# Interface changes in an antibody Fv against a Pseudonocardia winged helix DNA-binding protein

The starting design was an antibody Fv whose heavy chain (HC) and light chain (LC) both sat against a largely helical surface of the target, a winged helix DNA-binding protein from Pseudonocardia.

Target sequence, possibly one domain of the protein: MSTKADNRLAEFLRRVVAGGNDAAPVDVIFGSDTENEVQRSAARNFASSVRDMGYVEPAGGTGDDLQRVRVTAQGREWLGEYDAREPTLHPRFSS

Starting design: VH: QVQLVQSGAEVKKPGASVKVSCKASGYTFTDYWMHWVRQAPGQGLEWMGRIDPEDGDTKYAPRLQDRVTMTRDTSTSTVYMELSSLRSEDTAVYYCARLIVFQANYWGQGTTVTVSS VL: DVVMTQSPLSLPVTLGQPASISCKSSQSIYNEFFGDLLNWFQQRPGQSPRRLIYEADTRDSGVPDRFSGSGSGTDFTLKISRVEAEDVGVYYCMQDFQEPLTFGQGTRLEIK

Structure prediction before any mutation:
Amino acid sequence: MSTKADNRLAEFLRRVVAGGNDAAPVDVIFGSDTENEVQRSAARNFASSVRDMGYVEPAGGTGDDLQRVRVTAQGREWLGEYDAREPTLHPRFSS
Amino acid sequence: QVQLVQSGAEVKKPGASVKVSCKASGYTFTDYWMHWVRQAPGQGLEWMGRIDPEDGDTKYAPRLQDRVTMTRDTSTSTVYMELSSLRSEDTAVYYCARLIVFQANYWGQGTTVTVSS
Amino acid sequence: DVVMTQSPLSLPVTLGQPASISCKSSQSIYNEFFGDLLNWFQQRPGQSPRRLIYEADTRDSGVPDRFSGSGSGTDFTLKISRVEAEDVGVYYCMQDFQEPLTFGQGTRLEIK
């Protein structure tokens, strides 16, 4: 029903909200100990795509910098609709 | 809608430099790295490096690091690749590319650089 | 550096028959969030490369379903279920797990 991309988006938005709705995308995706520059760039590009969809915005209210993001009202609405469509059990990105 | 348009073909002598441009449109230029990839005649693809257009940060393939320079101009949404001390084995088609793990990739049309005596 | 090794390097195929291309990485290219960071590109004669598959098994938009990718960790495969004339070209795997980004040597697919 939902695509792999939708599941990834939902997990990202949940992690940002769980982090107090003010989080660095690289930390949300990889944790604080990753040093892989390509993966850090992938996290920024993912966050940029999510911002272009309207689901996150820069946190802290300065510039267009995506170093830190928060989920928008539109993003929370999308996530609520996603949760209503999906079974309560989802694949997890856990340690 | 996303387009990467490169400058035209170049013919150079050994020892010269070449600078190829790549103008981006249809997306937020500073949000995505731009990569350069070249292909010698009849050969495979070789990654040359990338630039982060937000701050100009670069990473180059070790084999080319001493001869390649990548820059960008955010006001024109253009990246540049300059290769110095040209040799005949630098004859290739040079591509700019926006490569993203989870979204569509976009490639420029390629720029043929011919290095001959 | 992650070395990407393709086989075969030349692949003559009869129209309508399946084709299979192997790509092996010298180390794991798996990421927890993005999956296996293995891409397949097609380059038709005289054209720029086009991505077919990303994350080892996900078809890019507009790619026909006769193309499929599989594998994990270090061993990956691109399959074409029924080769068509338009499939002639060179196929490359590429990893975007870490810098430098690296390509396989390419597999030239030709119609017998």

All structures and outcomes were computed, and none was measured experimentally. Numbering runs sequentially along each chain rather than by an antibody scheme, and residues without an HC or LC label belong to the target.

HC Asp31 paired with Arg51, HC Asp52 and HC Glu54 paired with Arg44, and HC Trp33 lay across Glu37, Val38 and Ser41. The third HC loop met the same helix around Asn45 and Phe46. LC Phe33 and LC Phe34 together covered Arg8, Ile29, Phe30, Ala42 and Phe46, while LC Glu55 and LC Asp57 formed salt bridges with Lys4.

## HC aspartate 31 to glutamate and LC threonine 58 to aspartate

Grafting these changes onto the starting design improved its predicted grip, and the mutant became the incumbent. HC Glu31 kept the Arg51 salt bridge and the backbone hydrogen bond with Asn45, but lost the bonds to Arg44 and Ser48. LC Asp58 formed a salt bridge with Lys4, which threonine had only grazed. Elsewhere, LC Phe97 gained a backbone bond with Gln39, and HC Glu54 lost its pairing with Arg44. This comparison could not apportion the gain between the changes.

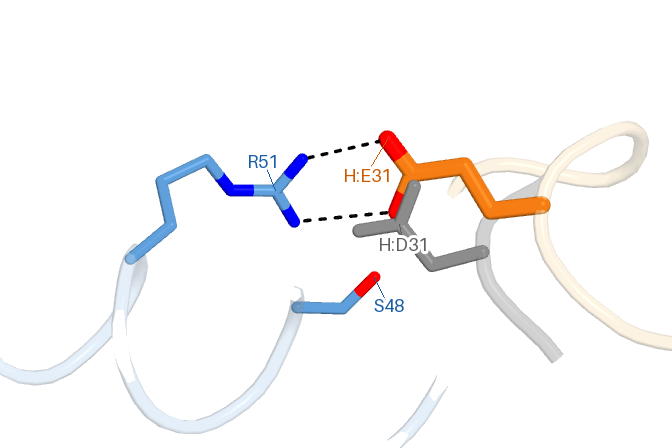
HC aspartate 31 to glutamate beside Ser48 and Arg51, with the old side chain gray, the new one orange and target residues blue. Throughout, dashed lines are the polar contacts of just the one model drawn; only those that persist from model to model count as bonds in the text.

## HC glutamate 31 to serine

The serine mutant was predicted to bind far less avidly than the incumbent. The Arg51 salt bridge and the backbone bond with Asn45 gave way to marginal contacts, and the LC lost its hydrogen bonds to Gln39. Serine is short and uncharged, so the result suggested that this position needed an acid within reach of Arg51.

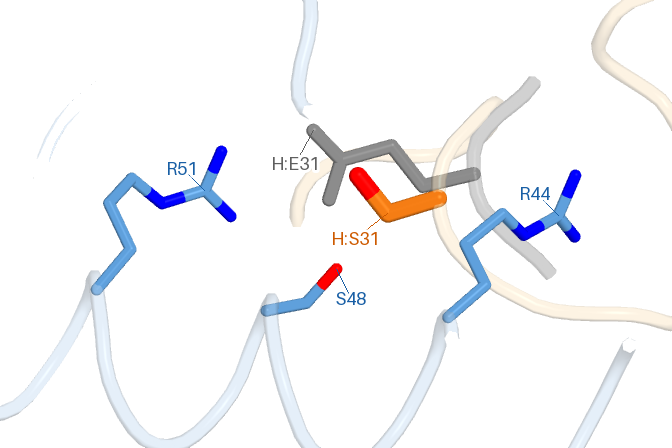
HC glutamate 31 to serine, with target Arg44, Ser48 and Arg51.

## HC tyrosine 32 to phenylalanine

With phenylalanine here, computed binding moved in neither direction, and the incumbent stayed. The ring still rested on Asn45 and now also met Ser48, to which HC Glu31 gained a hydrogen bond. The tyrosine hydroxyl appeared dispensable, and the added contacts brought no evident benefit.

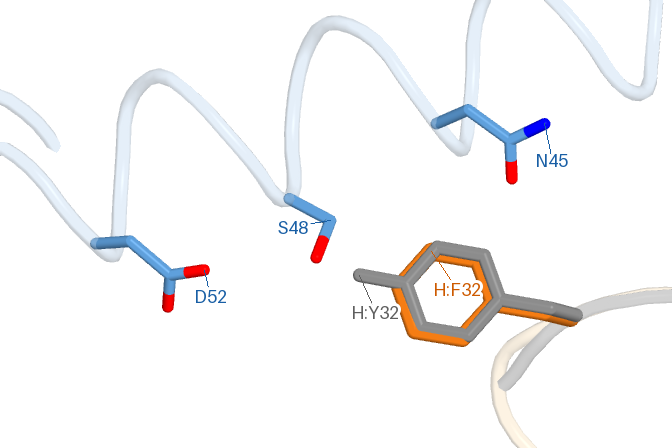
HC tyrosine 32 to phenylalanine, with the target's Asn45, Ser48 and Asp52.

## HC tryptophan 33 to asparagine

Introducing asparagine loosened the incumbent's modelled grip. Tryptophan had covered Glu37, Val38 and Ser41, whereas asparagine formed hydrogen bonds with Glu37 and Arg44. HC Asp52 also came close to the like-charged Glu37, and the LC bonds to Gln39 disappeared. The new polar contacts apparently could not replace a broad ring lying against the helix.

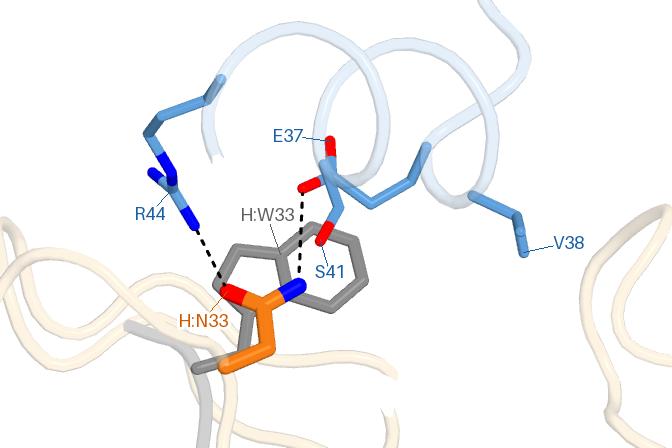
HC tryptophan 33 to asparagine, with target Glu37, Val38, Ser41 and Arg44.

## LC phenylalanine 34 to tyrosine

This mutant was expected to bind far more weakly than the incumbent. LC Phe34 had nestled among Ile29, Phe30, Ala42 and Ala43, with a backbone hydrogen bond to Arg8. The mutant could not be placed reliably on the target, leaving its contacts unknown. A snug, nonpolar pocket would plausibly offer the added hydroxyl neither room nor a bonding partner.

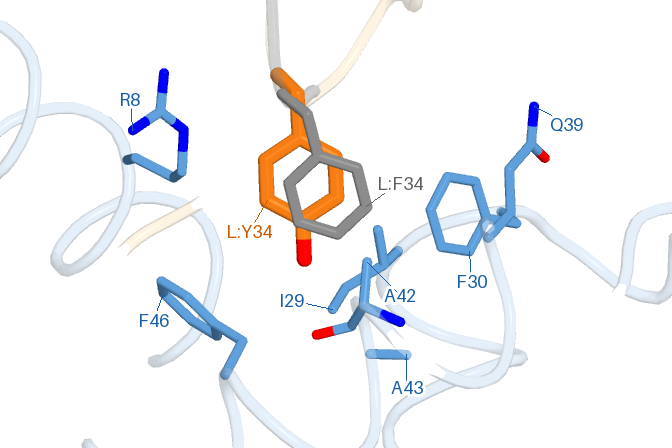
LC phenylalanine 34 to tyrosine, with target residues including Ile29, Phe30, Ala42 and Ala43.

## LC phenylalanine 34 to asparagine and LC phenylalanine 97 to tryptophan

For this pair, the direction of predicted binding was steeply downward. No dependable arrangement of the complex emerged. Asparagine put a small polar group in place of the ring beside Ile29 and Phe30, while tryptophan enlarged a residue that had leaned on Gln39 and made backbone bonds with it and Asn36. Either change could have contributed.

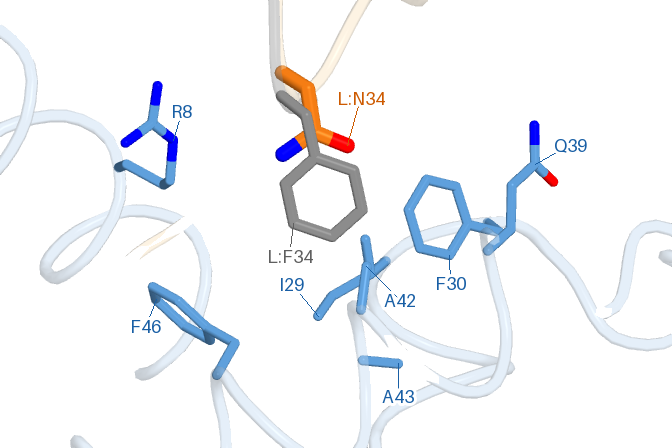
LC phenylalanine 34 to asparagine, with target residues including Ile29, Phe30 and Gln39.

## HC phenylalanine 102 to valine

Placing valine here tightened the predicted grip, and the change was carried forward. Phenylalanine had pressed against Arg8 and Phe46, whereas valine only brushed Arg8. LC Phe34 now lay against Arg8 and LC Glu55 gained a backbone bond with Lys4, although LC Phe97 lost its bond with Gln39. The smaller side chain may have let the LC settle more favorably, outweighing the contact given up.

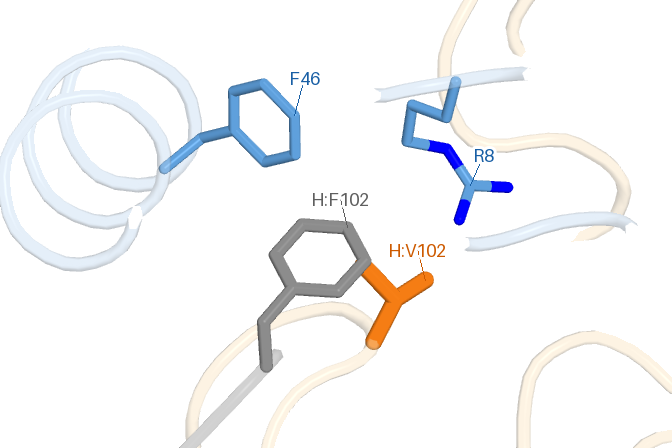
HC phenylalanine 102 to valine, with target Arg8 and Phe46.

## LC phenylalanine 34 to leucine

The leucine mutant was predicted to bind much less avidly than the new incumbent. Phenylalanine had contacted Arg8, Ile29, Ala42 and Phe46, and with leucine the binding geometry became uncertain. Because leucine is also nonpolar, hydrophobicity alone seemed insufficient, and the size and flatness of the ring probably mattered.

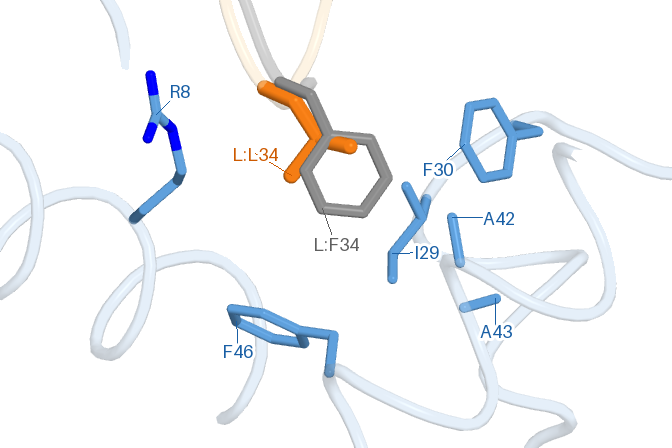
LC phenylalanine 34 to leucine, with target residues including Arg8, Ile29, Ala42 and Phe46.

## HC glutamine 103 to leucine and LC aspartate 58 to threonine

Together these changes sent computed binding downward. Leucine stayed against Asn45 but could not reproduce the glutamine's hydrogen bond to its backbone. Threonine replaced the Lys4 salt bridge with a hydrogen bond, and LC Glu55 lost its backbone bond with that lysine. Both sites lost polar interactions, so this mutant alone did not identify the costly change.

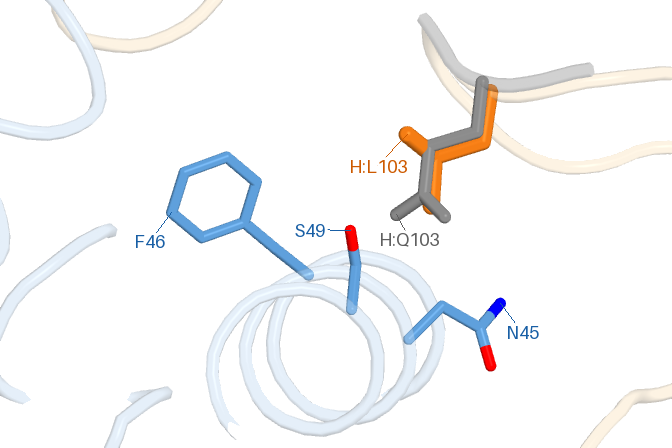
HC glutamine 103 to leucine, with target Asn45, Phe46 and Ser49.

## LC phenylalanine 33 to glutamine and LC glutamine 98 to serine

Grafting this pair onto the incumbent greatly loosened its predicted grip and left no trustworthy model of the complex. LC Phe33 had rested on Arg8, Ile29 and Phe46, with a backbone bond to Arg8, while LC Gln98 had scarcely reached Asn36 and Val38. Loss of the ring was the likelier cause, although the pair did not isolate it.

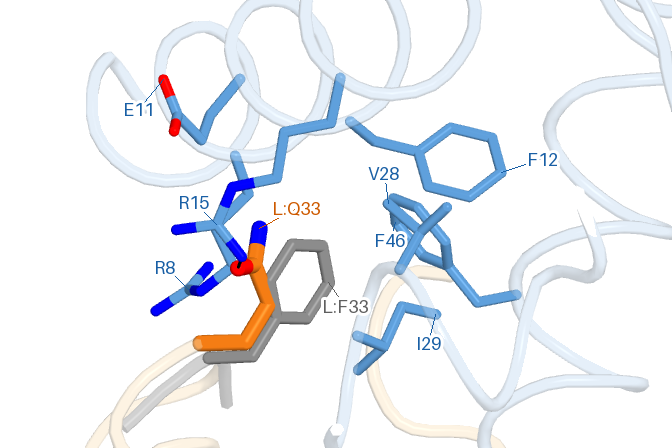
LC phenylalanine 33 to glutamine, with target residues including Arg8, Ile29 and Phe46.

## LC aspartate 58 to threonine

This single reversion was expected to bind about as well as the incumbent, which kept its aspartate. The Lys4 salt bridge again became a hydrogen bond, and LC Glu55 again lost its backbone bond. With LC Glu55 and LC Asp57 nearby, a further acid at Lys4 may have been redundant. The result pointed to HC glutamine 103 to leucine as the costly half of its pair, and hinted that HC Glu31 had supplied the first mutant's gain, albeit in a different background.

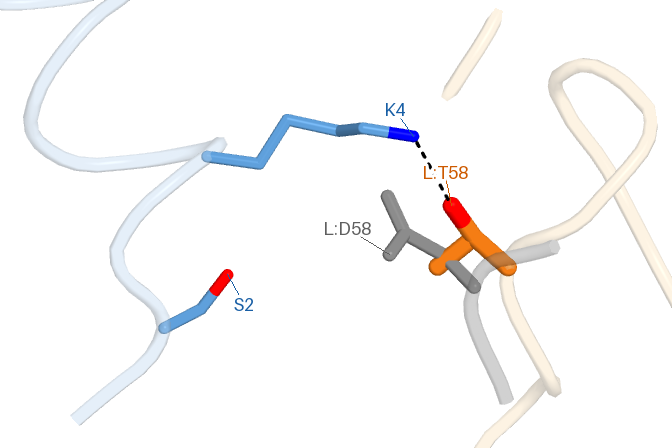
LC aspartate 58 to threonine, with target Ser2 and Lys4.

## HC tryptophan 33 to threonine

With threonine at this position, predicted binding fell below the incumbent's. A hydrogen bond to Ser41 replaced the ring's contact with Glu37, Val38 and Ser41. As with asparagine, a small polar residue found a partner but apparently covered too little of the helix.

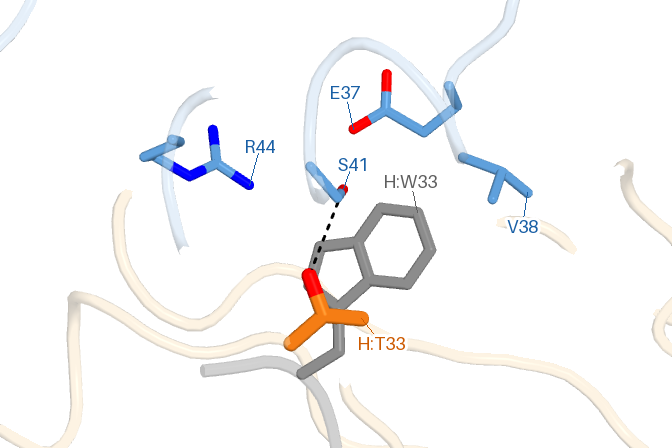
HC tryptophan 33 to threonine, with target Glu37, Val38, Ser41 and Arg44.

## HC tyrosine 32 to threonine and LC phenylalanine 34 to methionine

Making both changes sharply weakened the modelled grip, and the mutant's position on the target was unresolved. The HC lost the ring against Asn45, and the LC lost the ring among Arg8, Ile29, Ala42 and Phe46. Flexible methionine may have filled that pocket poorly, but its effect could not be separated from the threonine's.

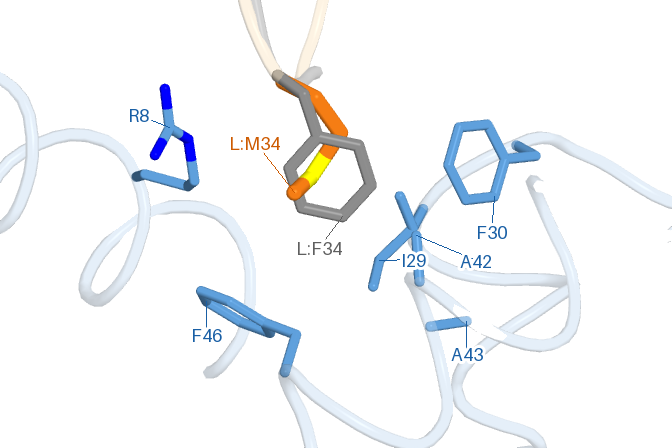
LC phenylalanine 34 to methionine, with target residues including Arg8, Ile29, Ala42 and Phe46.

## LC phenylalanine 34 to aspartate and LC aspartate 58 to glutamate

This mutant was predicted to bind far less avidly than the incumbent, and its contacts could not be assigned. Glutamate preserved the charge that had paired with Lys4, whereas LC Asp34 brought a charge to a mostly nonpolar site. Burying a carboxylate was the more plausible penalty, even with Arg8 nearby, although neither change was tested alone.

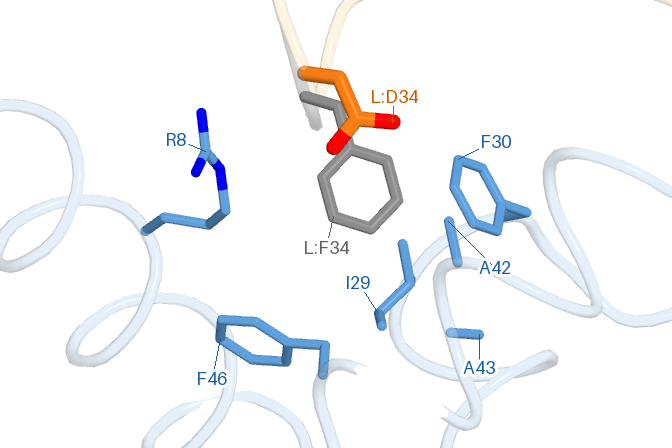
LC phenylalanine 34 to aspartate, with target residues including Arg8, Ile29, Phe30 and Phe46.

## LC phenylalanine 33 to glutamine

On its own, this change drove computed binding far downward. Again no credible placement was found, showing that the earlier accompanying serine was not needed for the loss. Glutamine presumably could not reproduce the ring's nonpolar contact with Ile29 and Phe46 or its fit against Arg8.

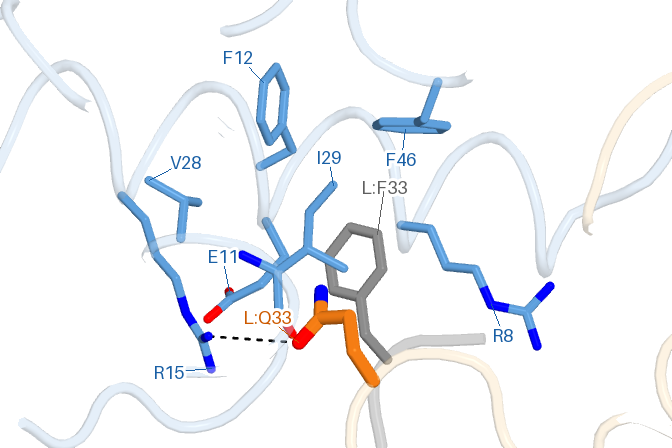
LC phenylalanine 33 to glutamine, with target residues including Arg8, Phe12, Ile29 and Phe46.

## HC isoleucine 100 to valine and LC asparagine 31 to aspartate

Adding these changes improved the incumbent's predicted grip, and both were kept. HC Val100 lay against Asn45 as isoleucine had, and LC Asp31, like asparagine, only skirted Phe30 and Gln39. Elsewhere, HC Glu31 gained a backbone hydrogen bond with Arg44. Contacts at the changed positions did not explain the improvement, and neither change could be credited alone.

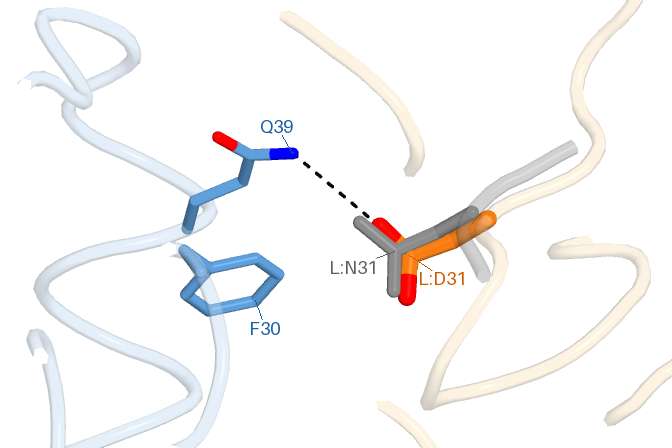
LC asparagine 31 to aspartate, with target Phe30 and Gln39.

## LC glutamate 32 to arginine and LC phenylalanine 34 to arginine

The double arginine mutant was expected to bind far more weakly than the incumbent and had no well-defined binding mode. LC Glu32 had lightly touched Arg92 and Phe93, while LC Phe34 had filled the pocket beside Arg8. Repulsion from the target's arginines may have compounded the loss of the ring.

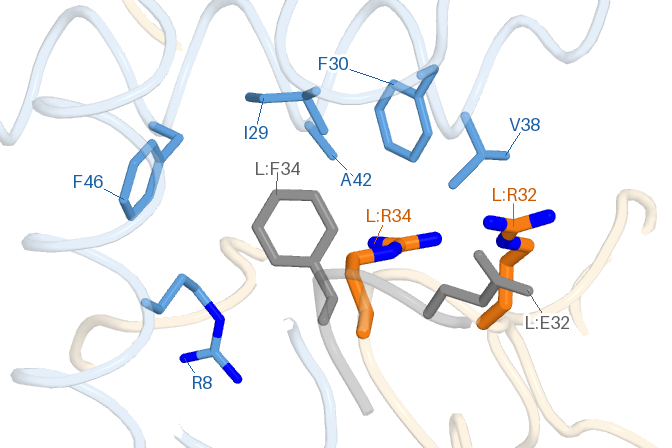
LC glutamate 32 and LC phenylalanine 34 to arginine, laid onto the earlier design's pose, with target residues including Arg8, Ile29 and Phe46.

## LC phenylalanine 34 to tyrosine and LC glutamate 99 to tyrosine

With both tyrosines, predicted binding dropped far below the incumbent's, and the complex could not be modelled reliably. LC Glu99 had rested on Val38, and LC Phe34 on Arg8, Ile29, Phe30, Ala42 and Phe46. LC Tyr34 alone had already caused a large loss, so little could be inferred about LC Tyr99.

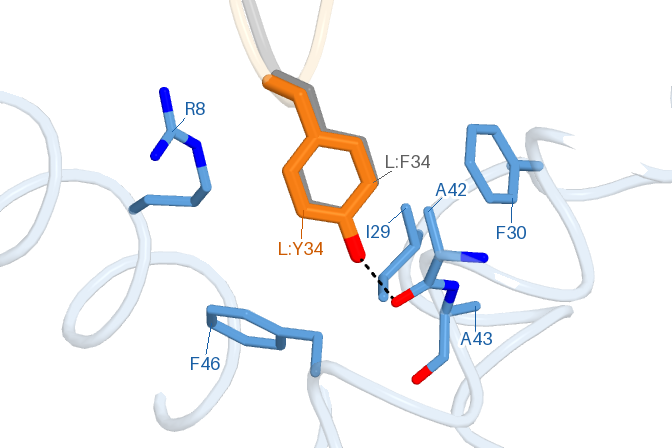
LC phenylalanine 34 to tyrosine, with target residues including Arg8, Phe30, Ala42 and Phe46.

## The final design

The best design carried HC aspartate 31 to glutamate, HC isoleucine 100 to valine, HC phenylalanine 102 to valine, LC asparagine 31 to aspartate and LC threonine 58 to aspartate. It was predicted to bind far better than the starting design, through a confidently modelled interface.

Final design: VH: QVQLVQSGAEVKKPGASVKVSCKASGYTFTEYWMHWVRQAPGQGLEWMGRIDPEDGDTKYAPRLQDRVTMTRDTSTSTVYMELSSLRSEDTAVYYCARLVVVQANYWGQGTTVTVSS VL: DVVMTQSPLSLPVTLGQPASISCKSSQSIYDEFFGDLLNWFQQRPGQSPRRLIYEADDRDSGVPDRFSGSGSGTDFTLKISRVEAEDVGVYYCMQDFQEPLTFGQGTRLEIK

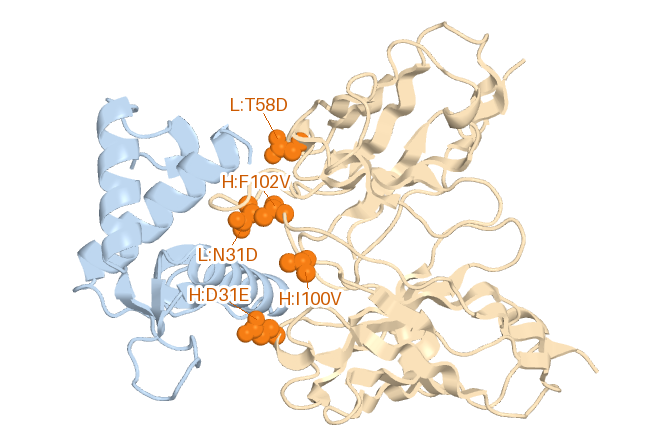
The final complex, with the target pale blue, the binder pale orange and side chains that differ from the start as orange spheres.

## What the target favored

The predictions most strongly favored phenylalanine at LC positions 33 and 34, against the patch formed by Arg8, Ile29, Phe30, Ala42 and Phe46. Every mutant lacking either phenylalanine fared far worse, even when tyrosine or leucine at LC position 34 was the only change.

Along the helix from Glu37 to Arg51, the predictions favored tryptophan at HC position 33, an acid at HC position 31 to meet Arg51, and probably glutamine at HC position 103 to bond with the Asn45 backbone. Tyrosine and phenylalanine served about equally at HC position 32, while valine outperformed the bulkier phenylalanine at HC position 102.

The final interface also set HC Asp52 and HC Glu54 against Arg44, LC Glu55 against Lys4, Arg8 and Arg92, and LC Asp57 against Lys4, although these acids were never varied. The further acid at LC position 58 appeared optional. The changes to avoid, by these predictions, were replacing either central LC phenylalanine, removing the charge facing Arg51, and trading the broad HC tryptophan for a small hydrogen-bonding residue.